Client: What surface of the target does the binder cover?

Consultant: A largely helical patch of MJ1389, an uncharacterized protein from Methanocaldococcus jannaschii, including nearby loops and the end of the chain shown. It mixes hydrophobic and charged side chains.

Client: Here are the target and the starting minibinder, which has 91 residues.

Target: MKATENRKVNEINEILLPLSKNLKNVEGFVIVSKDSLVKVGNIDGEDLEIISRHMAVVMGSSEMLYKRFNDEVEYIEIKGKKHKIILYNLDDFIFAVVGNIKADEIKDKVMELKFKVNNIDGLTAENIIEEIAL

Starting binder: GLTIEETIAIDLAVLEGANEVLKQIPGSDDLDELKIYTYFSYAAILLAEDLLKLADKMSPEDREKVEKAKKSLKKRTKKFKKQYEELKKAN

The two are predicted to dock like this:
């Protein structure tokens, strides 16, 4: 179980590292599963768990809102006084980027990332939902 | 940074808000909606569990609010997960 999770984290990291090399003006990034259990990126610290929960809640609430408009969330941009965060919707995952970039600036990289992370064995929506323990 | 008291107040407000939103959703016949609901409600459960790690810093009243929200969210998550699994098998 823990060894399998480490393999999945390593697979995500191997996809993310090459794509991240050309992220100019990016202060940090992380991929989070929408159930907030998997976290991979260069943002670290004790608060990452709680921050990941909030990102999942923000994305989920936004997705529920857009279903009422018969639309889908592509990304969410949060511009604070000191920091700008973009949350990209990668279906079962969120790619969070902290930095002064335009959301469409890395569109091709985001599309590639979305395709690759959603095709990791054992990390499909069916697998993730089946593994939710209550 | 936030104080621990501010953290508790914010996280509890988010938790109660998530619970109230989900109470208004009777279910769905759409797999994508069920997936969204399941993920959202489970992330809220984990937020509640993170908050309970701070239980010694919370009033008894706030602890009770978190436990009630967690219990309600668990019921919602089980319902959405079951609907998802049943609908997935039917398709």
């Amino acid at each position: 179980m823990k060894a399998t999770e480490n393999r999945k984290v390593n697979e995500i990291n191997e996809i993310l590292l090459p794509l991240s090399k050309n992220l100019k003006n990016v202060e940090g990034f992380v991929i989070v599963s929408k159930d907030s259990l998997v976290k991979v990126g260069n943002i670290d610290g004790e608060d990452l768990e709680i921050i990941s929960r909030h990102m999942a809640v923000v994305m989920g609430s936004s997705e529920m809102l857009y279903k009422r408009f018969n639309d889908e969330v592509e990304y969410i941009e949060i511009k604070g006084k000191k920091h700008k965060i973009i949350l990209y919707n990668l279906d079962d995952f969120i790619f969070a980027v902290v930095g002064n970039i335009k959301a469409d600036e890395i569109k091709d990289k985001v599309m590639e990332l979305k395709f690759k992370v959603n095709n990791i064995d054992g990390l499909t929506a069916e697998n993730i939902i089946e593994e939710i323990a209550l | 940074g936030l104080t621990i008291e501010e953290t508790i107040a914010i996280d509890l407000a988010v938790l109660e808000g998530a619970n109230e939103v989900l109470k208004q959703i009777p279910g769905s016949d759409d797999l994508d909606e069920l997936k969204i609901y399941t993920y959202f409600s489970y992330a809220a459960i984990l937020l509640a569990e993170d908050l309970l790690k701070l239980a010694d810093k919370m009033s008894p009243e706030d602890r009770e609010k978190v436990e009630k929200a967690k219990k309600s969210l668990k019921k919602r998550t089980k319902k959405f997960k079951k609907q998802y699994e049943e609908l997935k098998k039917a398709n």

What are the comparisons based on?

Consultant: The structures and binding changes come from a model's assessment of each predicted interface, and none is measured.

Client: Binder Y84, in helix 3, rests against target I129. What does Y84L do?

Consultant: The calculation strongly disfavors it, so the starting design stays. Leucine only grazes I129, which suggests that the longer aromatic side chain is needed to cover this hydrophobic residue.

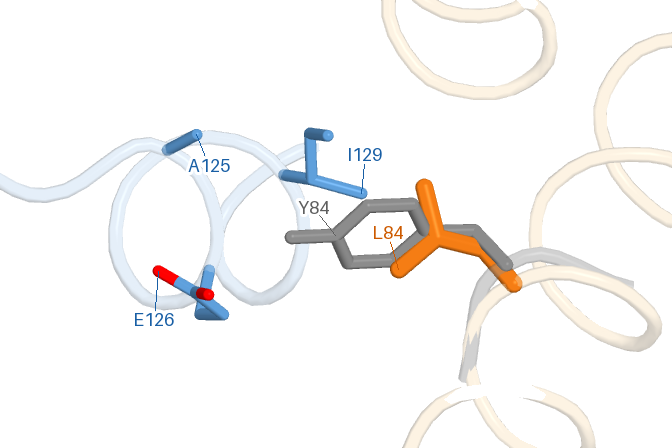
Y84L near target A125, E126 and I129, with the old side chain gray, the new one orange and target residues blue. Each close-up shows one of several predicted models, with close polar atoms joined by dashes; the description keeps to bonds found in a majority of the models.

Client: What about Q24E+Y42F+K71E? Binder Y42, in helix 2, touches target L37, I132 and L134, while the other two make no steady contact.

Consultant: This mutant is favored and becomes the best design so far. F42 keeps those hydrophobic partners and also meets target D35, while neither glutamate engages the target. Since the mutations come together, none can take the credit alone.

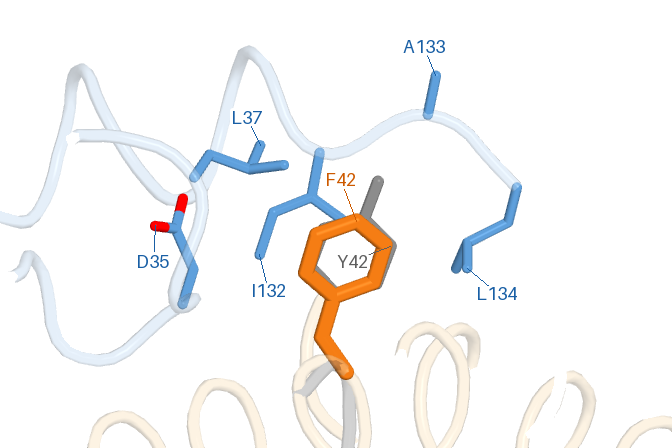
Y42F beside target D35, L37, I132 and L134.

Client: In that design, helix 2 residue Y39 contacts target K34, D35, I128 and I129 and hydrogen-bonds to D92. How does Y39I fare?

Consultant: It is expected to be a much weaker binder. Isoleucine picks up target A125 but loses I128 and D92, and binder K35 also loses its salt bridge to D92. A short, branched side chain probably cannot span both the hydrophobic and polar partners.

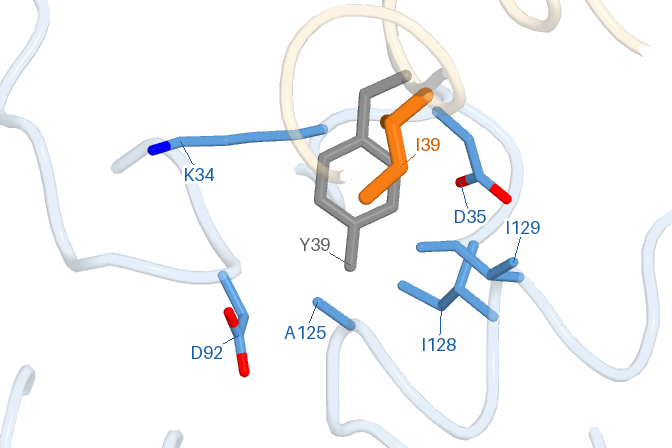
Y39I among target K34, D35, D92, I128 and I129.

Client: Binder F42 lies against target D35, L37, I132 and L134. Suppose F42Y restores the hydroxyl?

Consultant: The prediction is essentially unchanged, and F42 stays. Tyrosine touches the same residues, so either ring seems to suit. The earlier gain may therefore owe something to the glutamates, though the contacts don't show how.

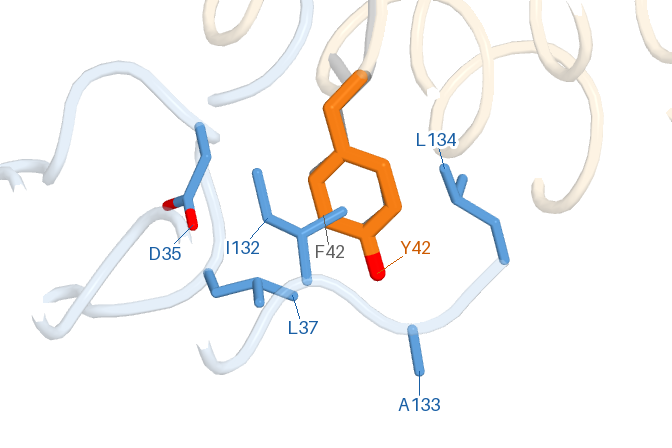
F42Y beside target D35, L37, I132 and L134.

Client: Back at binder Y39, with its hydrogen bond to target D92 and its contact with I128, what happens with Y39R?

Consultant: That is heavily disfavored. Arginine forms a salt bridge with D92, but binder K35 loses its own. R39 also gives up I128 and sits near the positive target K34. Charge repulsion and lost ring packing likely outweigh the new pairing.

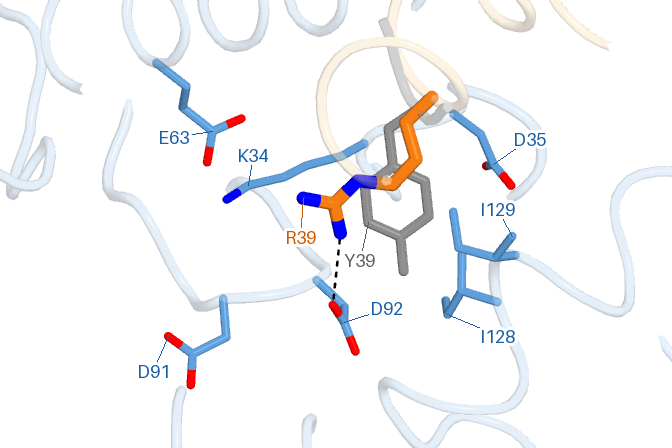
Y39R near target K34, D35, D92 and I129.

Client: Binder D11, in helix 1, hydrogen-bonds to target H54. Binder F42 covers target L37 and shares L134 with helix 3 residue T77. What of D11H+F42W+T77Y?

Consultant: Much weaker binding is predicted. H11 keeps the hydrogen bond, Y77 adds target I132, and W42 bonds to the backbone of target D35 but leaves L37. Tryptophan may be too bulky here, although its effect isn't isolated.

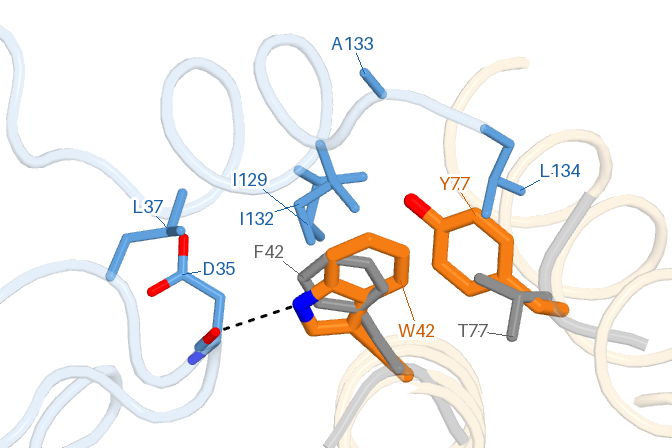
F42W+T77Y around target D35, L37, I132 and L134.

Client: Binder E33, early in helix 2, leans on target K67. And E33W?

Consultant: It is strongly disfavored, and the model cannot place the binder with confidence, so there are no new contacts to interpret. Possibly a large, uncharged ring is a poor substitute for an acid beside that lysine.

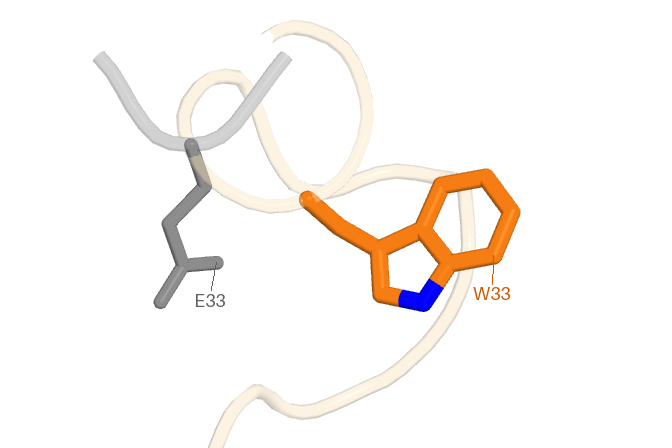
E33W, with the old binder laid onto the new pose and no target residue close enough to draw.

Client: How about D11N, at the binder aspartate that hydrogen-bonds to target H54?

Consultant: The calculation slightly favors it, making this the best design so far. Asparagine keeps the bond to H54, so the negative charge appears unnecessary. The contacts don't explain the small gain.

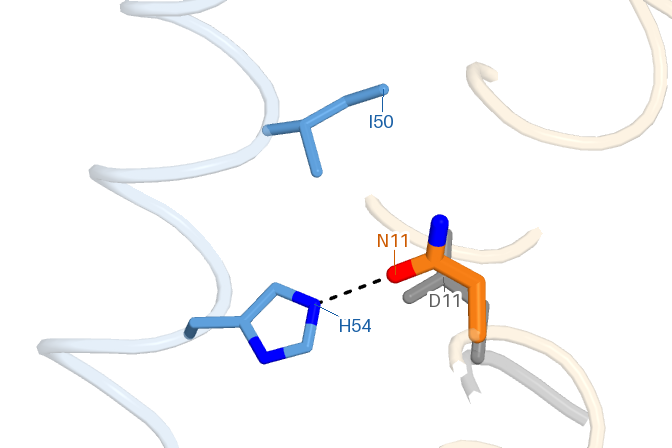
D11N next to target I50 and H54.

Client: Binder T3 sits in a loop with no lasting target contact. Does T3S matter?

Consultant: Predicted binding is about the same, and T3 is retained. Serine has no steady partner either. Some packing shifts elsewhere, around target I50, H54 and K67, apparently with little net effect.

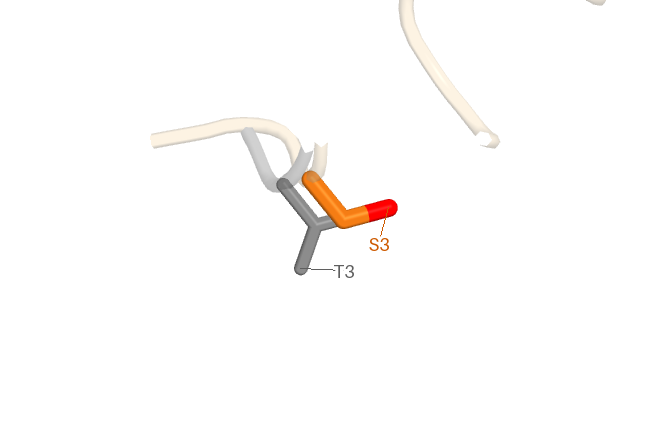
T3S, with no target residue near enough to draw.

Client: Binder K35, in helix 2, forms a salt bridge with target D92 and lies along A125 and I129. What does K35R give?

Consultant: It is neither favored nor disfavored, so lysine stays. Arginine preserves those contacts and adds a hydrogen bond to the backbone of target D91, but its charge comes close to target K34. The two effects may cancel.

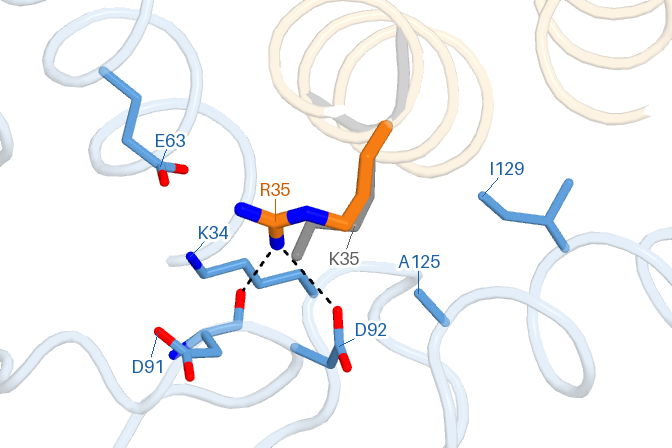
K35R among target K34, D91, D92, A125 and I129.

Client: Further along helix 2, L47 presses against target R53. What about L47D?

Consultant: This mutant is expected to bind far more weakly. Aspartate merely brushes target R53, H54 and V57, forming no salt bridge, and binder N11 and V14 lose contact with H54. The position seems to need nonpolar packing, even beside an arginine.

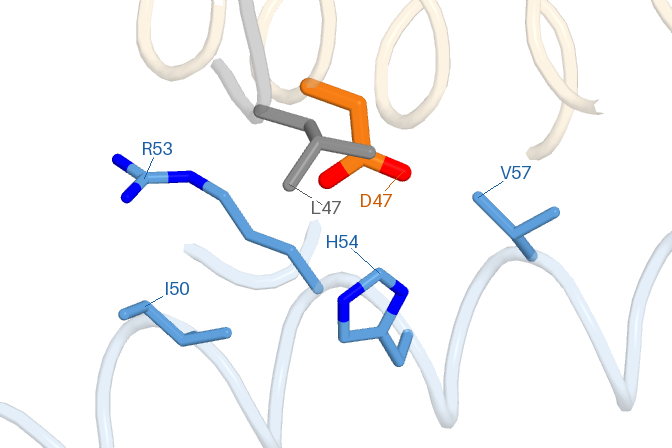
L47D facing target I50, R53, H54 and V57.

Client: Consider I10Q+L46F+E85K. In the binder, I10 has no steady partner, L46 in helix 2 touches target L37 and R53, and E85 in helix 3 just reaches target E130.

Consultant: The combination is disfavored and is not kept. Q10 makes no steady contact, F46 adds target I132, and K85 gains a salt bridge to E130. However, binder K35 and Y39 both come off target I129. That rearrangement may cost more than the additions bring, but no single mutation can be blamed.

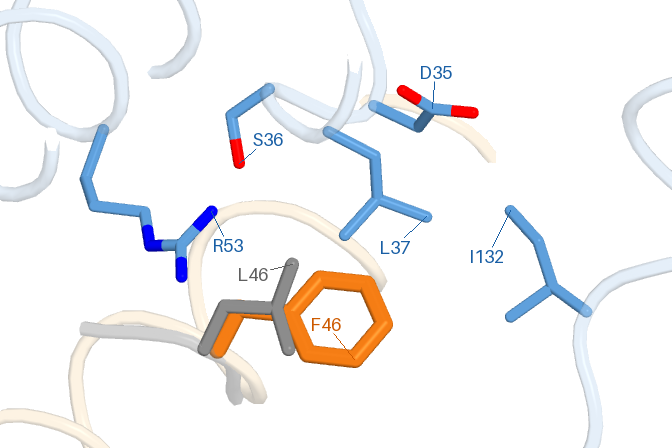
L46F near target L37, R53 and I132.

Client: Binder F80, in helix 3, has no regular contact with the target. How does F80Y compare?

Consultant: It comes out roughly level in the calculation, so F80 remains. Tyrosine finds no steady target partner either, which is probably why the hydroxyl matters so little.

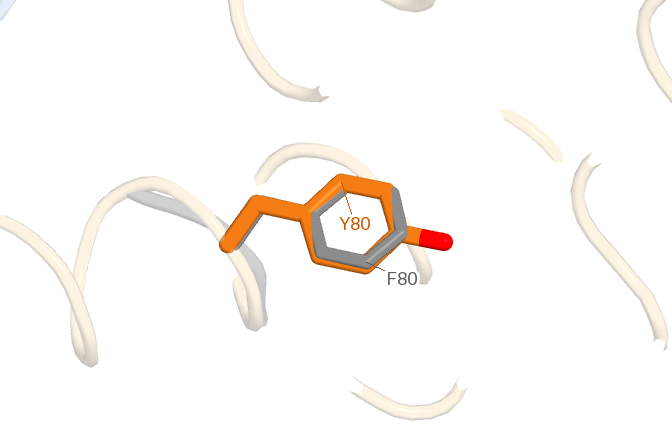
F80Y, with no target residue within drawing distance.

Client: Binder F40, in helix 2, lies across target V57, G60, S61 and M64. What happens with F40M?

Consultant: It is expected to be a stronger binder and becomes the best design so far. Methionine keeps V57, G60 and S61 while letting go of M64. Its flexible chain may fit against this target helix more comfortably than a rigid ring.

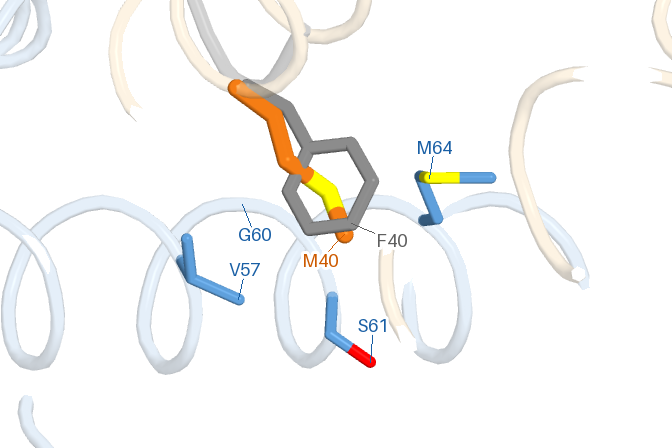
F40M against target V57, G60, S61 and M64.

Client: And F42R+L46F+D50S on that design? Binder F42 covers target D35, L37, I132 and L134, and binder L46 meets L37 and R53. Binder D50 touches target I50 and forms a salt bridge with R53.

Consultant: The calculation disfavors it by a wide margin. R42 pairs with D35 but abandons L37 and L134. F46 keeps its partners and adds a backbone hydrogen bond with R53, while S50 trades the salt bridge for a hydrogen bond. Losing hydrophobic cover and the R53 charge pair could both contribute.

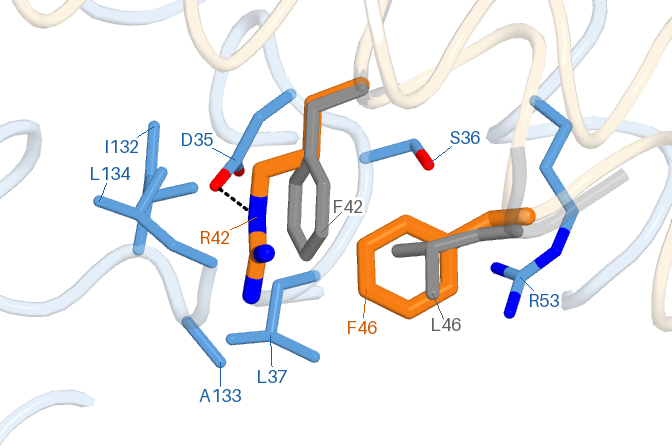
F42R+L46F around target D35, L37, R53, I132 and L134.

Client: What about I36N+Y39H+L46P, all in helix 2? I36 contacts target G60, E63 and K67, Y39 bonds to target D92, and L46 rests on target L37 and R53.

Consultant: A far weaker binder is expected, with no reliable placement from which to read contacts. Proline may disrupt the helix, and the other mutations may remove useful packing, but these effects can't be separated.

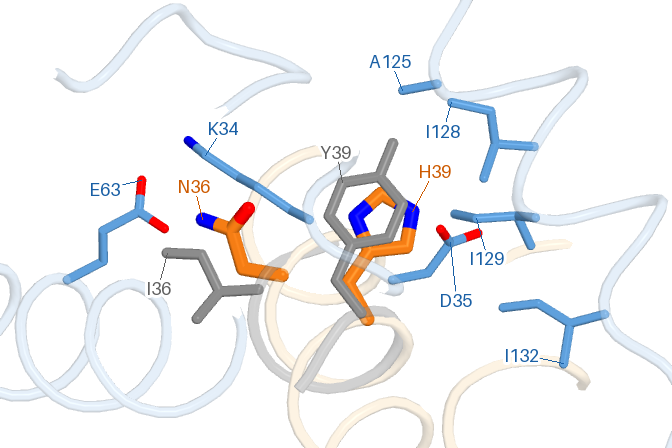
I36N+Y39H near target K34, D35, E63 and I129.

Client: Which design is best overall?

Consultant: The one carrying D11N+Q24E+F40M+Y42F+K71E. It is strongly favored over the start, and its interface is predicted with confidence.

Final binder: GLTIEETIAINLAVLEGANEVLKEIPGSDDLDELKIYTYMSFAAILLAEDLLKLADKMSPEDREKVEKAKESLKKRTKKFKKQYEELKKAN

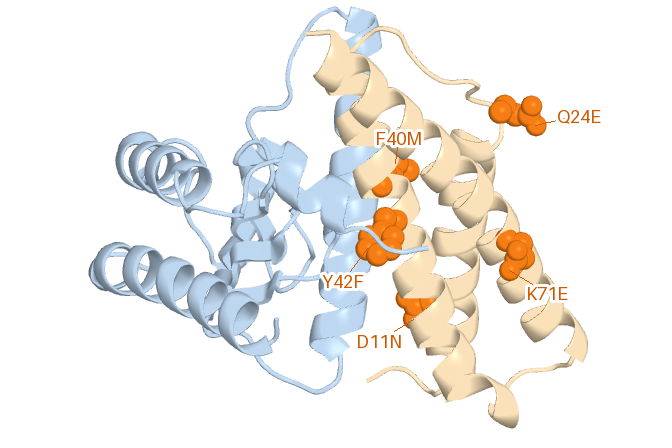
The final complex, with the target pale blue, the binder pale orange and side chains that differ from the start as orange spheres.

Client: So what does this target want from a binder?

Consultant: The predictions favor an interface carried by binder helix 2. They prefer tyrosine at 39, reaching target D92, I128 and I129, and methionine over phenylalanine at 40. Phenylalanine or tyrosine suits 42, over target L37, I132 and L134, and leucine suits 47. Either lysine or arginine at 35 can pair with D92. Binder I36, L46 and D50 also seem worth keeping, though they change only in combinations.

On the flanking helices, the predictions favor tyrosine at 84 against target I129 and, slightly, asparagine at 11 for the hydrogen bond to target H54. They disfavor replacing the ring with isoleucine or arginine at 39 or leucine at 84, as well as tryptophan at 33 and aspartate at 47. Less certainly, they argue against tryptophan or arginine at 42 and proline at 46, and against gaining a salt bridge at the expense of existing hydrophobic packing.